The target is a DUF3421 domain-containing protein from Autobranchia: MVGWQSTNGSNIPDHAVRGGYDSDRRPLFVARASHNGEWVPGKAAYHLPGCHIPWGGEEIIKQDYEVLVFHARENGFLDWQKCHGGECPSKAFFCHPGVYPARAYYEGGLHPGKCYPPHGCAYISYGGKEISLKDYEVLYQAK

The starting design is a 64-residue minibinder: MILYYLIIFRFIDGKYKKWNPKPFNKPYKTKEEAYKAIEELKKYVKEKGIDEDDIAVLIESMEQ

Structure prediction before any mutation:
Amino acid sequence: MVGWQSTNGSNIPDHAVRGGYDSDRRPLFVARASHNGEWVPGKAAYHLPGCHIPWGGEEIIKQDYEVLVFHARENGFLDWQKCHGGECPSKAFFCHPGVYPARAYYEGGLHPGKCYPPHGCAYISYGGKEISLKDYEVLYQAK
Amino acid sequence: MILYYLIIFRFIDGKYKKWNPKPFNKPYKTKEEAYKAIEELKKYVKEKGIDEDDIAVLIESMEQ
């Protein structure tokens, strides 16, 4: 159903997967960027200069990245499962082994980021920082 | 209060494009109502002669 498509800057294809919204309601999209040899889930948007990923306590902006898009014909639909403390559904989409696209509510917005279950939380990027949150949602293919 | 929306795409000319069928272009008060709307969407597309496999749906939430 979904796949990763290369892009850069603020260029978001029409078939991109929305993953949330900024505090002013502008859409945020599910994205990932390569950083230190790993694909890290984060957020992208028409109003952001690149993919914003949470890494090492910081918000890092990558100019070249991939956005999650609807790609292959497949029966089913996408939804977000409410999770806590490192939970992840069996049908969760991988970004990198053991790292899943996630999102969390923070400061009036709903921000795409990452979940790494061994850490017991999700992370989002916000205000230059990596923010950890124990209540988050994970993207999965429902039926 | 959190409201739920159906973001619907239709596969046309080798790619998905945003599609806004009027009966489903509205907020839902619970996720259960959104799931029921997906079942109604399946019936709607069948009645229109649209291949169900051409339809992709994402449930979006937004705080009001």
């Amino acid at each position: 159903m979904v796949g990763w498509q290369s892009t850069n800057g603020s260029n978001i294809p029409d078939h991109a997967v929305r993953g949330g919204y900024d505090s002013d309601r502008r859409p945020l999209f599910v994205a990932r960027a390569s950083h230190n040899g790993e694909w890290v889930p984060g957020k992208a948007a028409y109003h952001l200069p690149g993919c914003h990923i949470p890494w090492g306590g910081e918000e890092i902006i990558k100019q070249d990245y991939e956005v999650l898009v609807f790609h292959a014909r497949e029966n089913g639909f996408l939804d977000w499962q409410k999770c806590h403390g490192g939970e992840c559904p069996s049908k969760a989409f991988f970004c990198h082994p053991g790292v899943y696209p996630a999102r969390a509510y923070y400061e009036g917005g709903l921000h795409p980021g990452k979940c790494y279950p061994p850490h017991g939380c999700a992370y989002i990027s916000y205000g230059g920082k990596e923010i950890s949150l124990k209540d988050y949602e994970v993207l999965y293919q429902a039926k | 209060m959190i409201l739920y929306y159906l973001i619907i795409f239709r596969f046309i000319d080798g790619k998905y494009k945003k599609w806004n069928p009027k009966p489903f272009n509205k907020p839902y008060k619970t996720k259960e109502e959104a799931y029921k709307a997906i079942e109604e969407l399946k019936k709607y597309v069948k009645e229109k002669g649209i291949d169900e496999d051409d339809i992709a749906v994402l449930i979006e939430s937004m705080e009001q």

The site centers on a target strand bearing Phe77, Leu78 and Asp79. The binder's third strand pairs with it through backbone hydrogen bonding, while the binder's helix covers Phe77 and Asp79. Around this core, the target presents the aromatic residues Tyr21, Phe70 and Tyr105 and the positive charges of Arg18, Arg25, Arg73 and Arg103. All structures and binding effects described here are computed, not measured. Each design is made from, and compared with, the best so far, called the reference.

The first design carries Tyr16Val/Tyr35Ser. In the starting binder, Tyr16 on the second strand rests against target Phe70, while Tyr35 on the helix covers target Phe77 and Asp79 and hydrogen bonds to Asp79 and Tyr140. Provided both mutations are present, the binder's hold is predicted to loosen greatly. The variant cannot be placed reliably on the target. Removing two large rings probably costs too much contact, though their separate shares are unknown.

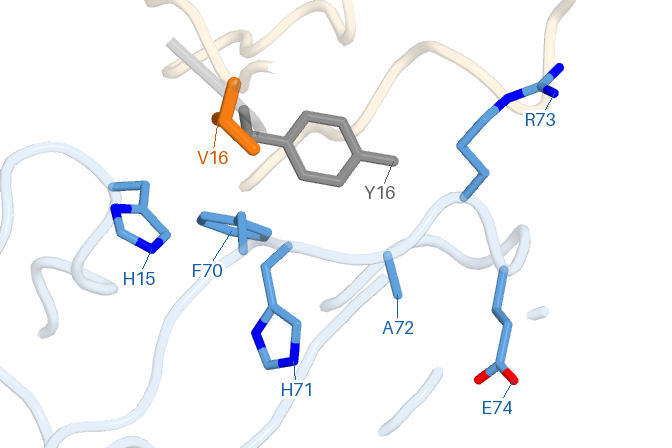
Tyr16Val, with the old side chain in gray, the new one in orange, and target residues, including His15, Phe70 and Arg73, in blue. Throughout, dashed lines are the polar contacts of just the one model drawn; some don't hold up in repeat predictions, and the text doesn't count them.

Tyr16Thr/Leu58Ala changes the same binder tyrosine beside target Phe70, along with a third-strand leucine that contacts target Arg18 and Leu78. With the reference as the baseline, the pair lowers predicted affinity. Again no dependable bound arrangement emerges. Both replacements are smaller, so a loss of nonpolar packing is a reasonable explanation.

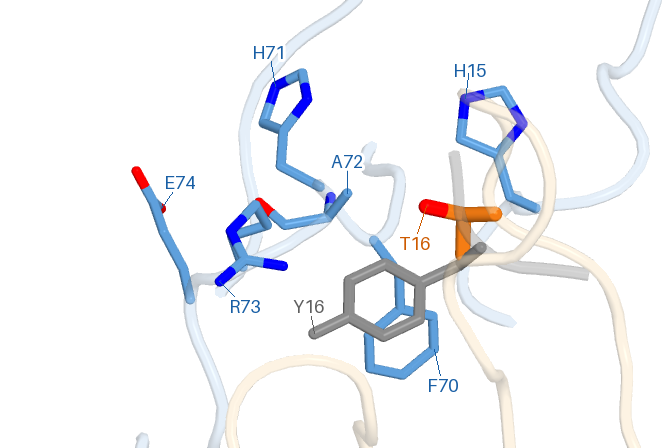
Tyr16Thr beside target His15 and the stretch from Phe70 to Glu74.

Phe11Tyr/Val57Ile alters binder Phe11, which lies against target Arg73, and binder Val57, whose backbone pairs with target Leu78. In essence, these mutations push predicted binding neither up nor down, and the reference stands. Both contacts persist, and the isoleucine also reaches target Phe77. The added hydroxyl and methyl groups seem to be accommodated without net benefit.

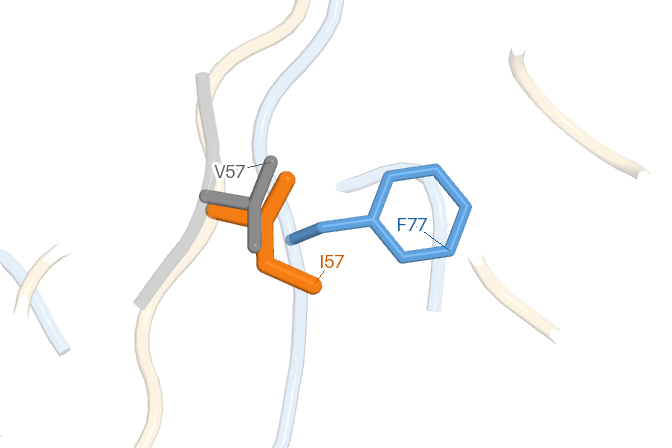
Val57Ile next to target Phe77.

Ile59Val/Glu60Asp shortens two neighbors on the binder's third strand. Ile59 contacts target Phe77 and Asp79 and pairs with the Leu78 backbone; binder Glu60 forms a salt bridge with target Arg18. The pair merits attention because it improves computed binding, and this design becomes the reference. Val59 retains the isoleucine's contacts, while Asp60 bridges to both Arg18 and Arg103 of the target. The shorter acid may sit better between these arginines, although neither mutation is tested alone.

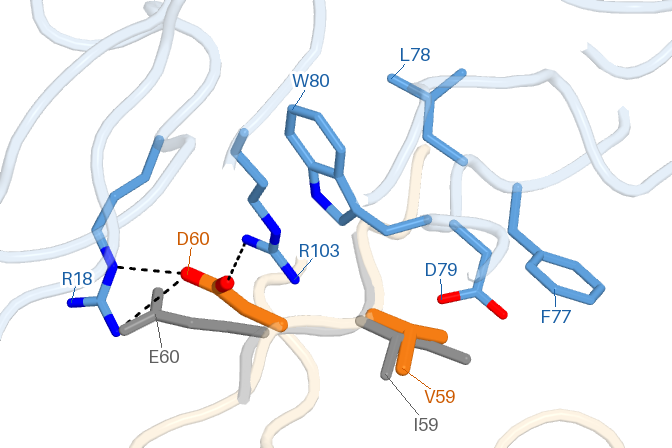
Ile59Val/Glu60Asp with target Arg18, Arg103 and the strand from Phe77 to Trp80.

Tyr16Phe/Glu63Arg comes next. Binder Tyr16 now touches target Phe70 and His71, and the backbone of binder Glu63 hydrogen bonds to target Tyr21 and Arg25. The prediction for this binder is that it binds better, so both mutations are carried forward. Phe16 lies along target residues Phe70 through Arg73. Arg63 keeps the bond to target Tyr21 and leans on Tyr105, while binder Glu52 loses its packing against target Asn75. A ring without its hydroxyl may settle more closely, and arginine's long side chain suits an aromatic neighbor; either could contribute.

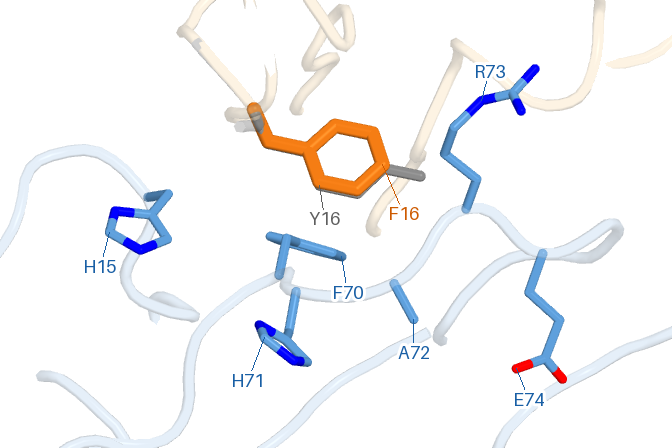
Tyr16Phe with target His15 and residues Phe70 through Glu74.

In Lys15Glu/Val57Ile, the binder's lysine has no lasting target partner, and its valine, in the present reference, already touches target Phe77 while pairing with Leu78. When modeled, the combination appears to leave binding about the same, and it is not retained. Glu15 only grazes target His15, and Ile57 repeats the valine's contacts, which probably explains the lack of change.

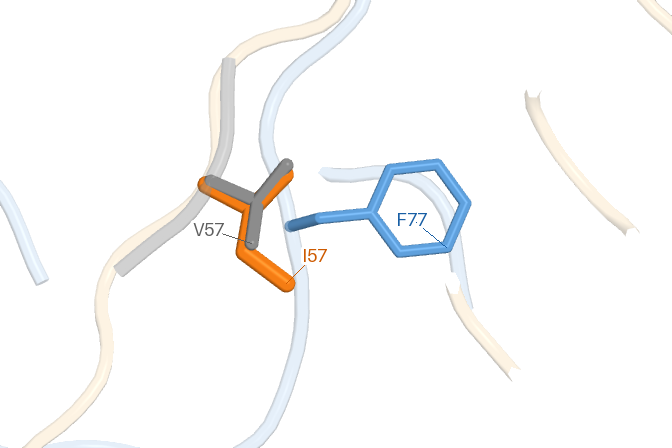
Val57Ile and the ring of target Phe77.

Lys31Val replaces a lysine on the binder's helix that lies against target Asp79, forms a salt bridge with it, and hydrogen bonds to the backbone of target Trp80. With this mutation present, the binder's hold is expected to loosen sharply. No reliable complex is predicted. Valine is short and uncharged and can supply neither polar interaction. Because the mutation stands alone, it gives good reason to regard Lys31 as an anchor.

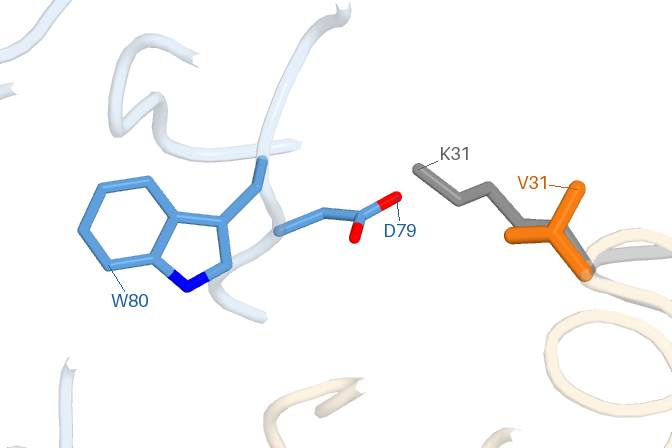
Lys31Val, laid onto the earlier design's pose, near target Asp79 and Trp80.

Lys18Pro changes a lysine on the binder's second strand that makes no consistent target contact. Relative to the reference, it raises predicted affinity, and the proline is carried forward. Pro18 rests against target Asp14. That contact may help, as may proline's restricted backbone or the removal of a positive charge that lies near target Arg18 in the starting complex.

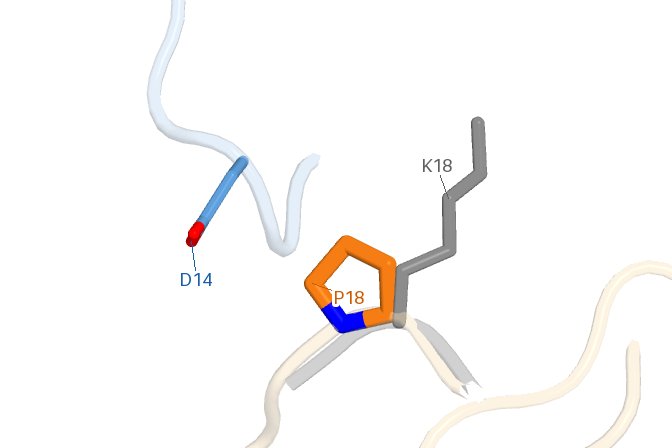
Lys18Pro beside target Asp14.

Phe11Tyr/Glu52Asp involves the binder ring that meets target Arg73 and a loop glutamate that just brushes target Asn75. On balance, the pair moves computed binding in neither direction, leaving the reference in place. Tyr11 and Asp52 reproduce the contacts of their predecessors, as is plausible for replacements that preserve a ring and a charge.

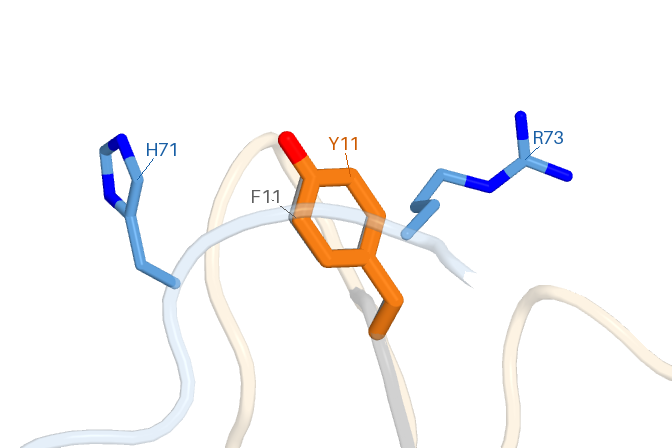
Phe11Tyr near target His71 and Arg73.

Ile38Tyr/Met62Asp alters binder Ile38, which reaches from the helix to target Phe77, and binder Met62, which lies across target Tyr21 and Arg25. The design is instructive because it severely impairs predicted binding. Tyr38 touches target Phe77 and Lys143, and Asp62 forms a salt bridge with target Arg25 but leaves Tyr21. New hydrogen bonds appear along the target backbone from Glu74 to Gly76, while binder Leu58 loses target Arg18. The bulky tyrosine may shift the binder, or the salt bridge may be a poor substitute for methionine's packing. New contacts need not mean a better interface.

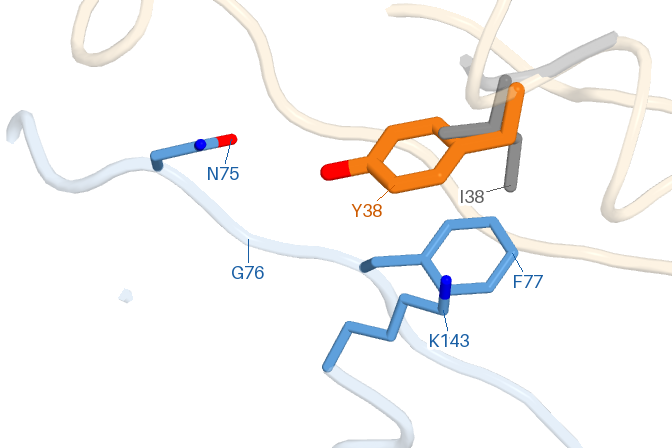
Ile38Tyr among target Asn75, Gly76, Phe77 and Lys143.

Phe11Met/Ser61Glu replaces the binder ring beside target Arg73 and a third-strand serine that hydrogen bonds to target Arg103. This binder is predicted to bind far worse. Met11 still meets target Arg73. Glu61 forms a salt bridge with target Arg103 and touches Leu110, but also approaches target Glu137. Binder Phe16 and Val57 lose their contacts with target Arg73 and Phe77, respectively. Repulsion between the glutamates may outweigh the salt bridge, though a cost from Met11 cannot be excluded.

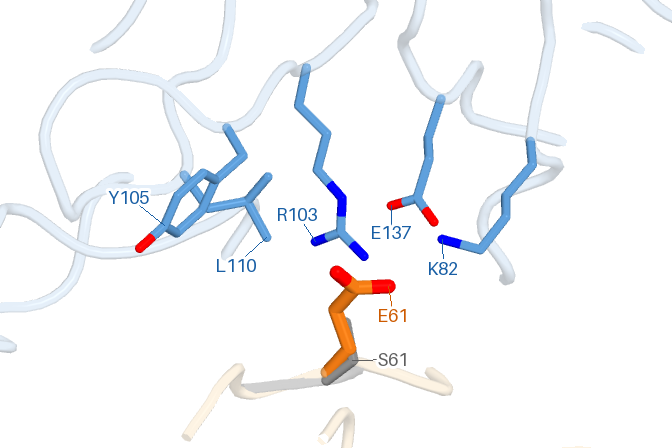
Ser61Glu with target Lys82, Arg103, Tyr105, Leu110 and Glu137.

Glu39Gln/Met62Trp combines a binder helix position that has no regular target partner with the methionine on target Tyr21 and Arg25. As modeled, the pair appears to impair binding. Gln39 remains uninvolved, and Trp62 keeps both partners, but binder Val57 and Leu58 lose touch with target Phe77 and Arg18, respectively. Fitting the large indole ring may disturb the rest of the third strand.

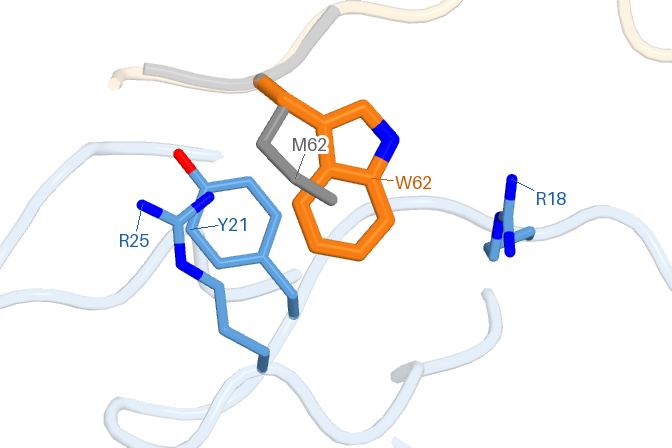
Met62Trp near target Arg18, Tyr21 and Arg25.

Pro18Asn/Val59Trp changes the binder proline on target Asp14 and the valine that sits against target Phe77 and Asp79 while pairing with Leu78. Provided these mutations are present, the predicted hold on the target weakens greatly. The binder has no well-defined position in the complex. Tryptophan is plausibly too large for a site where two strands must approach closely, and the benefit of the proline is presumably lost as well.

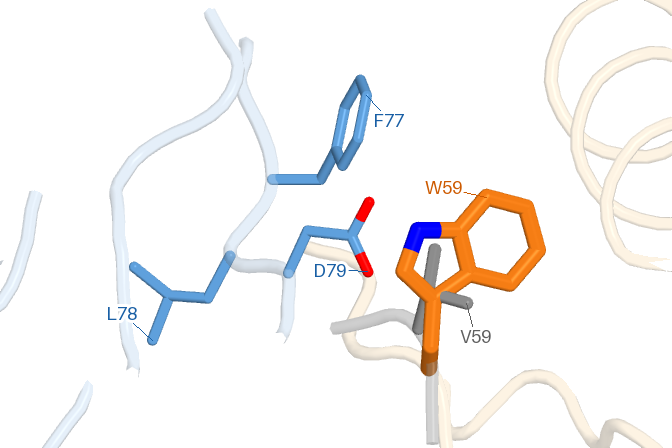
Val59Trp with target Phe77, Leu78 and Asp79.

Lys15Glu now appears alone, reversing the charge of a binder residue with no persistent target contact. Against the reference, it keeps predicted affinity near baseline and is not adopted. Glu15 again makes only glancing contact with target His15, suggesting that this position is too peripheral for its charge to matter much.

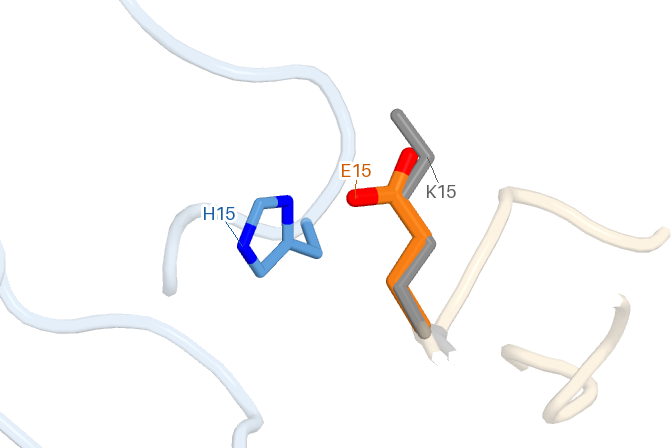
Lys15Glu beside target His15.

Pro18Lys/Asp60Glu restores two starting residues. In the reference, binder Pro18 touches target Asp14, and binder Asp60 forms a salt bridge with target Arg103. Put simply, the pair pushes computed binding downward. Lys18 finds no stable partner, although Glu60 lies against target Arg18 and bridges to both it and Arg103. Since Lys18Pro is favorable alone, its reversal could account for the decline; the effect of the acid's length remains unresolved.

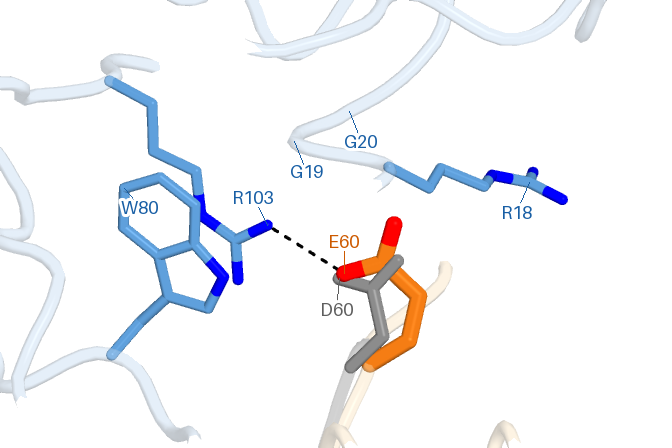
Asp60Glu among target residues including Arg18, Trp80 and Arg103.

Lys42Trp/Arg63Glu replaces a binder helix lysine close to the like-charged target Lys143, and the arginine that rests on target Tyr105 while its backbone bonds to Tyr21 and Arg25. The pair deserves a look because it impairs predicted binding. Trp42 scarcely reaches target Asn75 and Gly76, and Glu63 keeps the backbone bonds but gives up target Tyr105. Binder Asp53 gains contacts along target Arg73 to Asn75, whereas binder Pro18 and Leu58 lose target Asp14 and Arg18. Any relief of repulsion apparently fails to offset the lost packing.

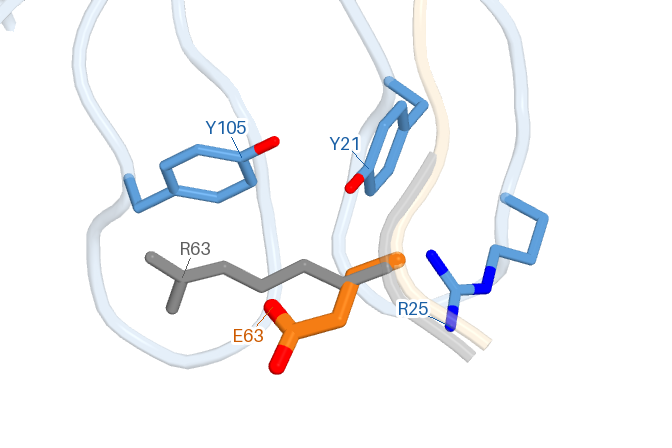
Arg63Glu with target Tyr21, Arg25 and Tyr105.

Val59Asn/Met62Gln puts amides in place of the binder valine on target Phe77 and Asp79 and the methionine on target Tyr21 and Arg25. The resulting binder is expected to bind worse. Asn59 maintains the strand pairing and hydrogen bonds to target Asp79 but leaves Phe77, and Gln62 retains only target Tyr21. Binder Val57 and Leu58 also lose packing, although binder Asp53 gains target Arg73. Polar groups seem to be poor replacements for nonpolar surface at one or both positions.

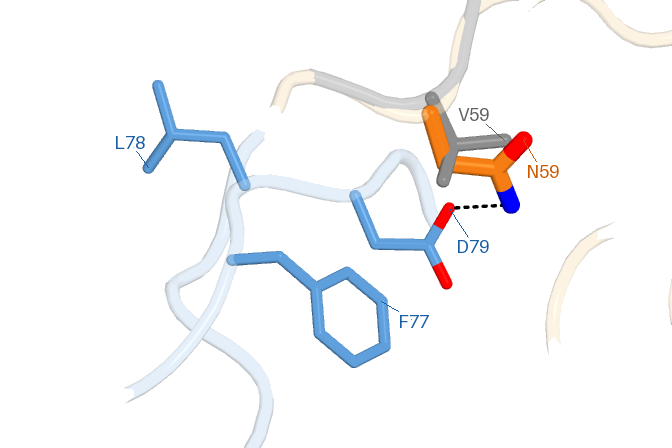
Val59Asn beside target Phe77, Leu78 and Asp79.

Phe9His/Val57Ile changes a ring on the binder's first strand that contacts target His15 and Phe70, and the valine that touches target Phe77 and pairs with Leu78. In the model, the combination appears to enhance binding, and it becomes the reference. Both new residues keep the old partners. Binder Asp53 gains contacts with target Glu74 and Asn75, and binder Ala56 with target Met1, while binder Leu58 loses target Arg18. Earlier designs containing Val57Ile change little, which hints at a role for His9 or for the combination, but the local contacts do not explain the gain.

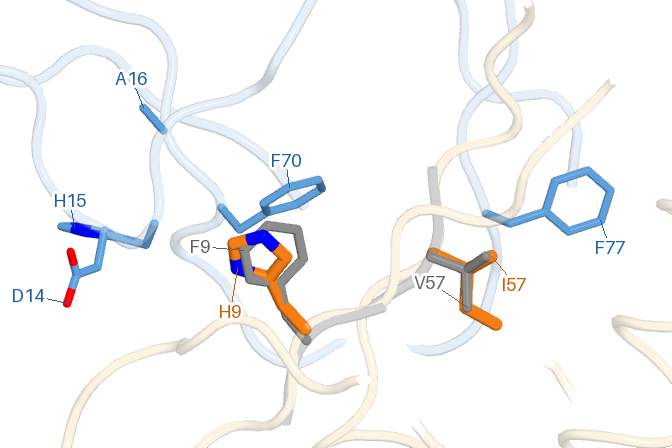
Phe9His/Val57Ile with target Asp14, His15, Ala16, Phe70 and Phe77.

The best design overall carries Phe9His/Tyr16Phe/Lys18Pro/Val57Ile/Ile59Val/Glu60Asp/Glu63Arg. Its interface is modeled with confidence, and it is predicted to bind far better than the starting design. Its sequence is: MILYYLIIHRFIDGKFKPWNPKPFNKPYKTKEEAYKAIEELKKYVKEKGIDEDDIAILVDSMRQ

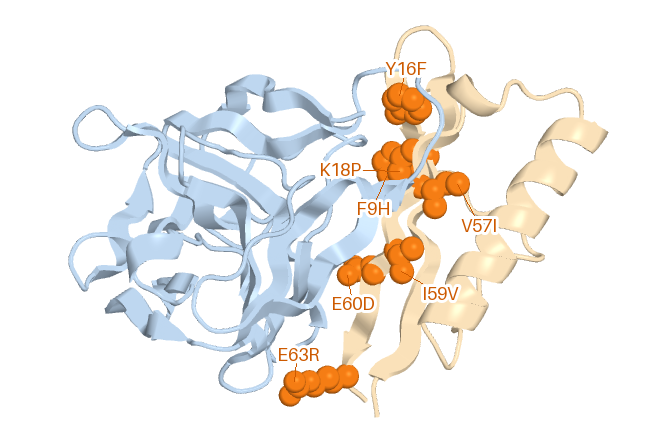
The final complex, with the target in pale blue, the binder in pale orange, and side chains that differ from the start as orange spheres.

For this target, the predictions favor a binder strand that pairs with target Leu78 through positions 57 and 59, with compact, branched, nonpolar side chains against target Phe77. The binder's helix supports this pairing. Lys31, which engages target Asp79 and Trp80, is the clearest requirement, and Tyr35 and Ile38 cover the same target strand. Around target Phe70 and Arg73, the favored binder presents rings at positions 9, 11 and 16, while its Asp51 and Asp54 complement the arginine. Proline is preferred to lysine at binder position 18, opposite target Asp14.

Along the rest of the binder's third strand, the predictions favor leucine at 58, an acid at 60 for target Arg18 and Arg103, a small hydrogen-bonding residue at 61, methionine at 62 on target Tyr21 and Arg25, and arginine at 63 against target Tyr105. They disfavor designs that trade binder residues 16, 31, 35 or 58 for much smaller ones, add bulk at 38, put tryptophan or polar residues at 59 or 62, or bring an acid at 61 near target Glu137. Most of these preferences come from paired mutations, so they are firmer for the combinations than for any one residue.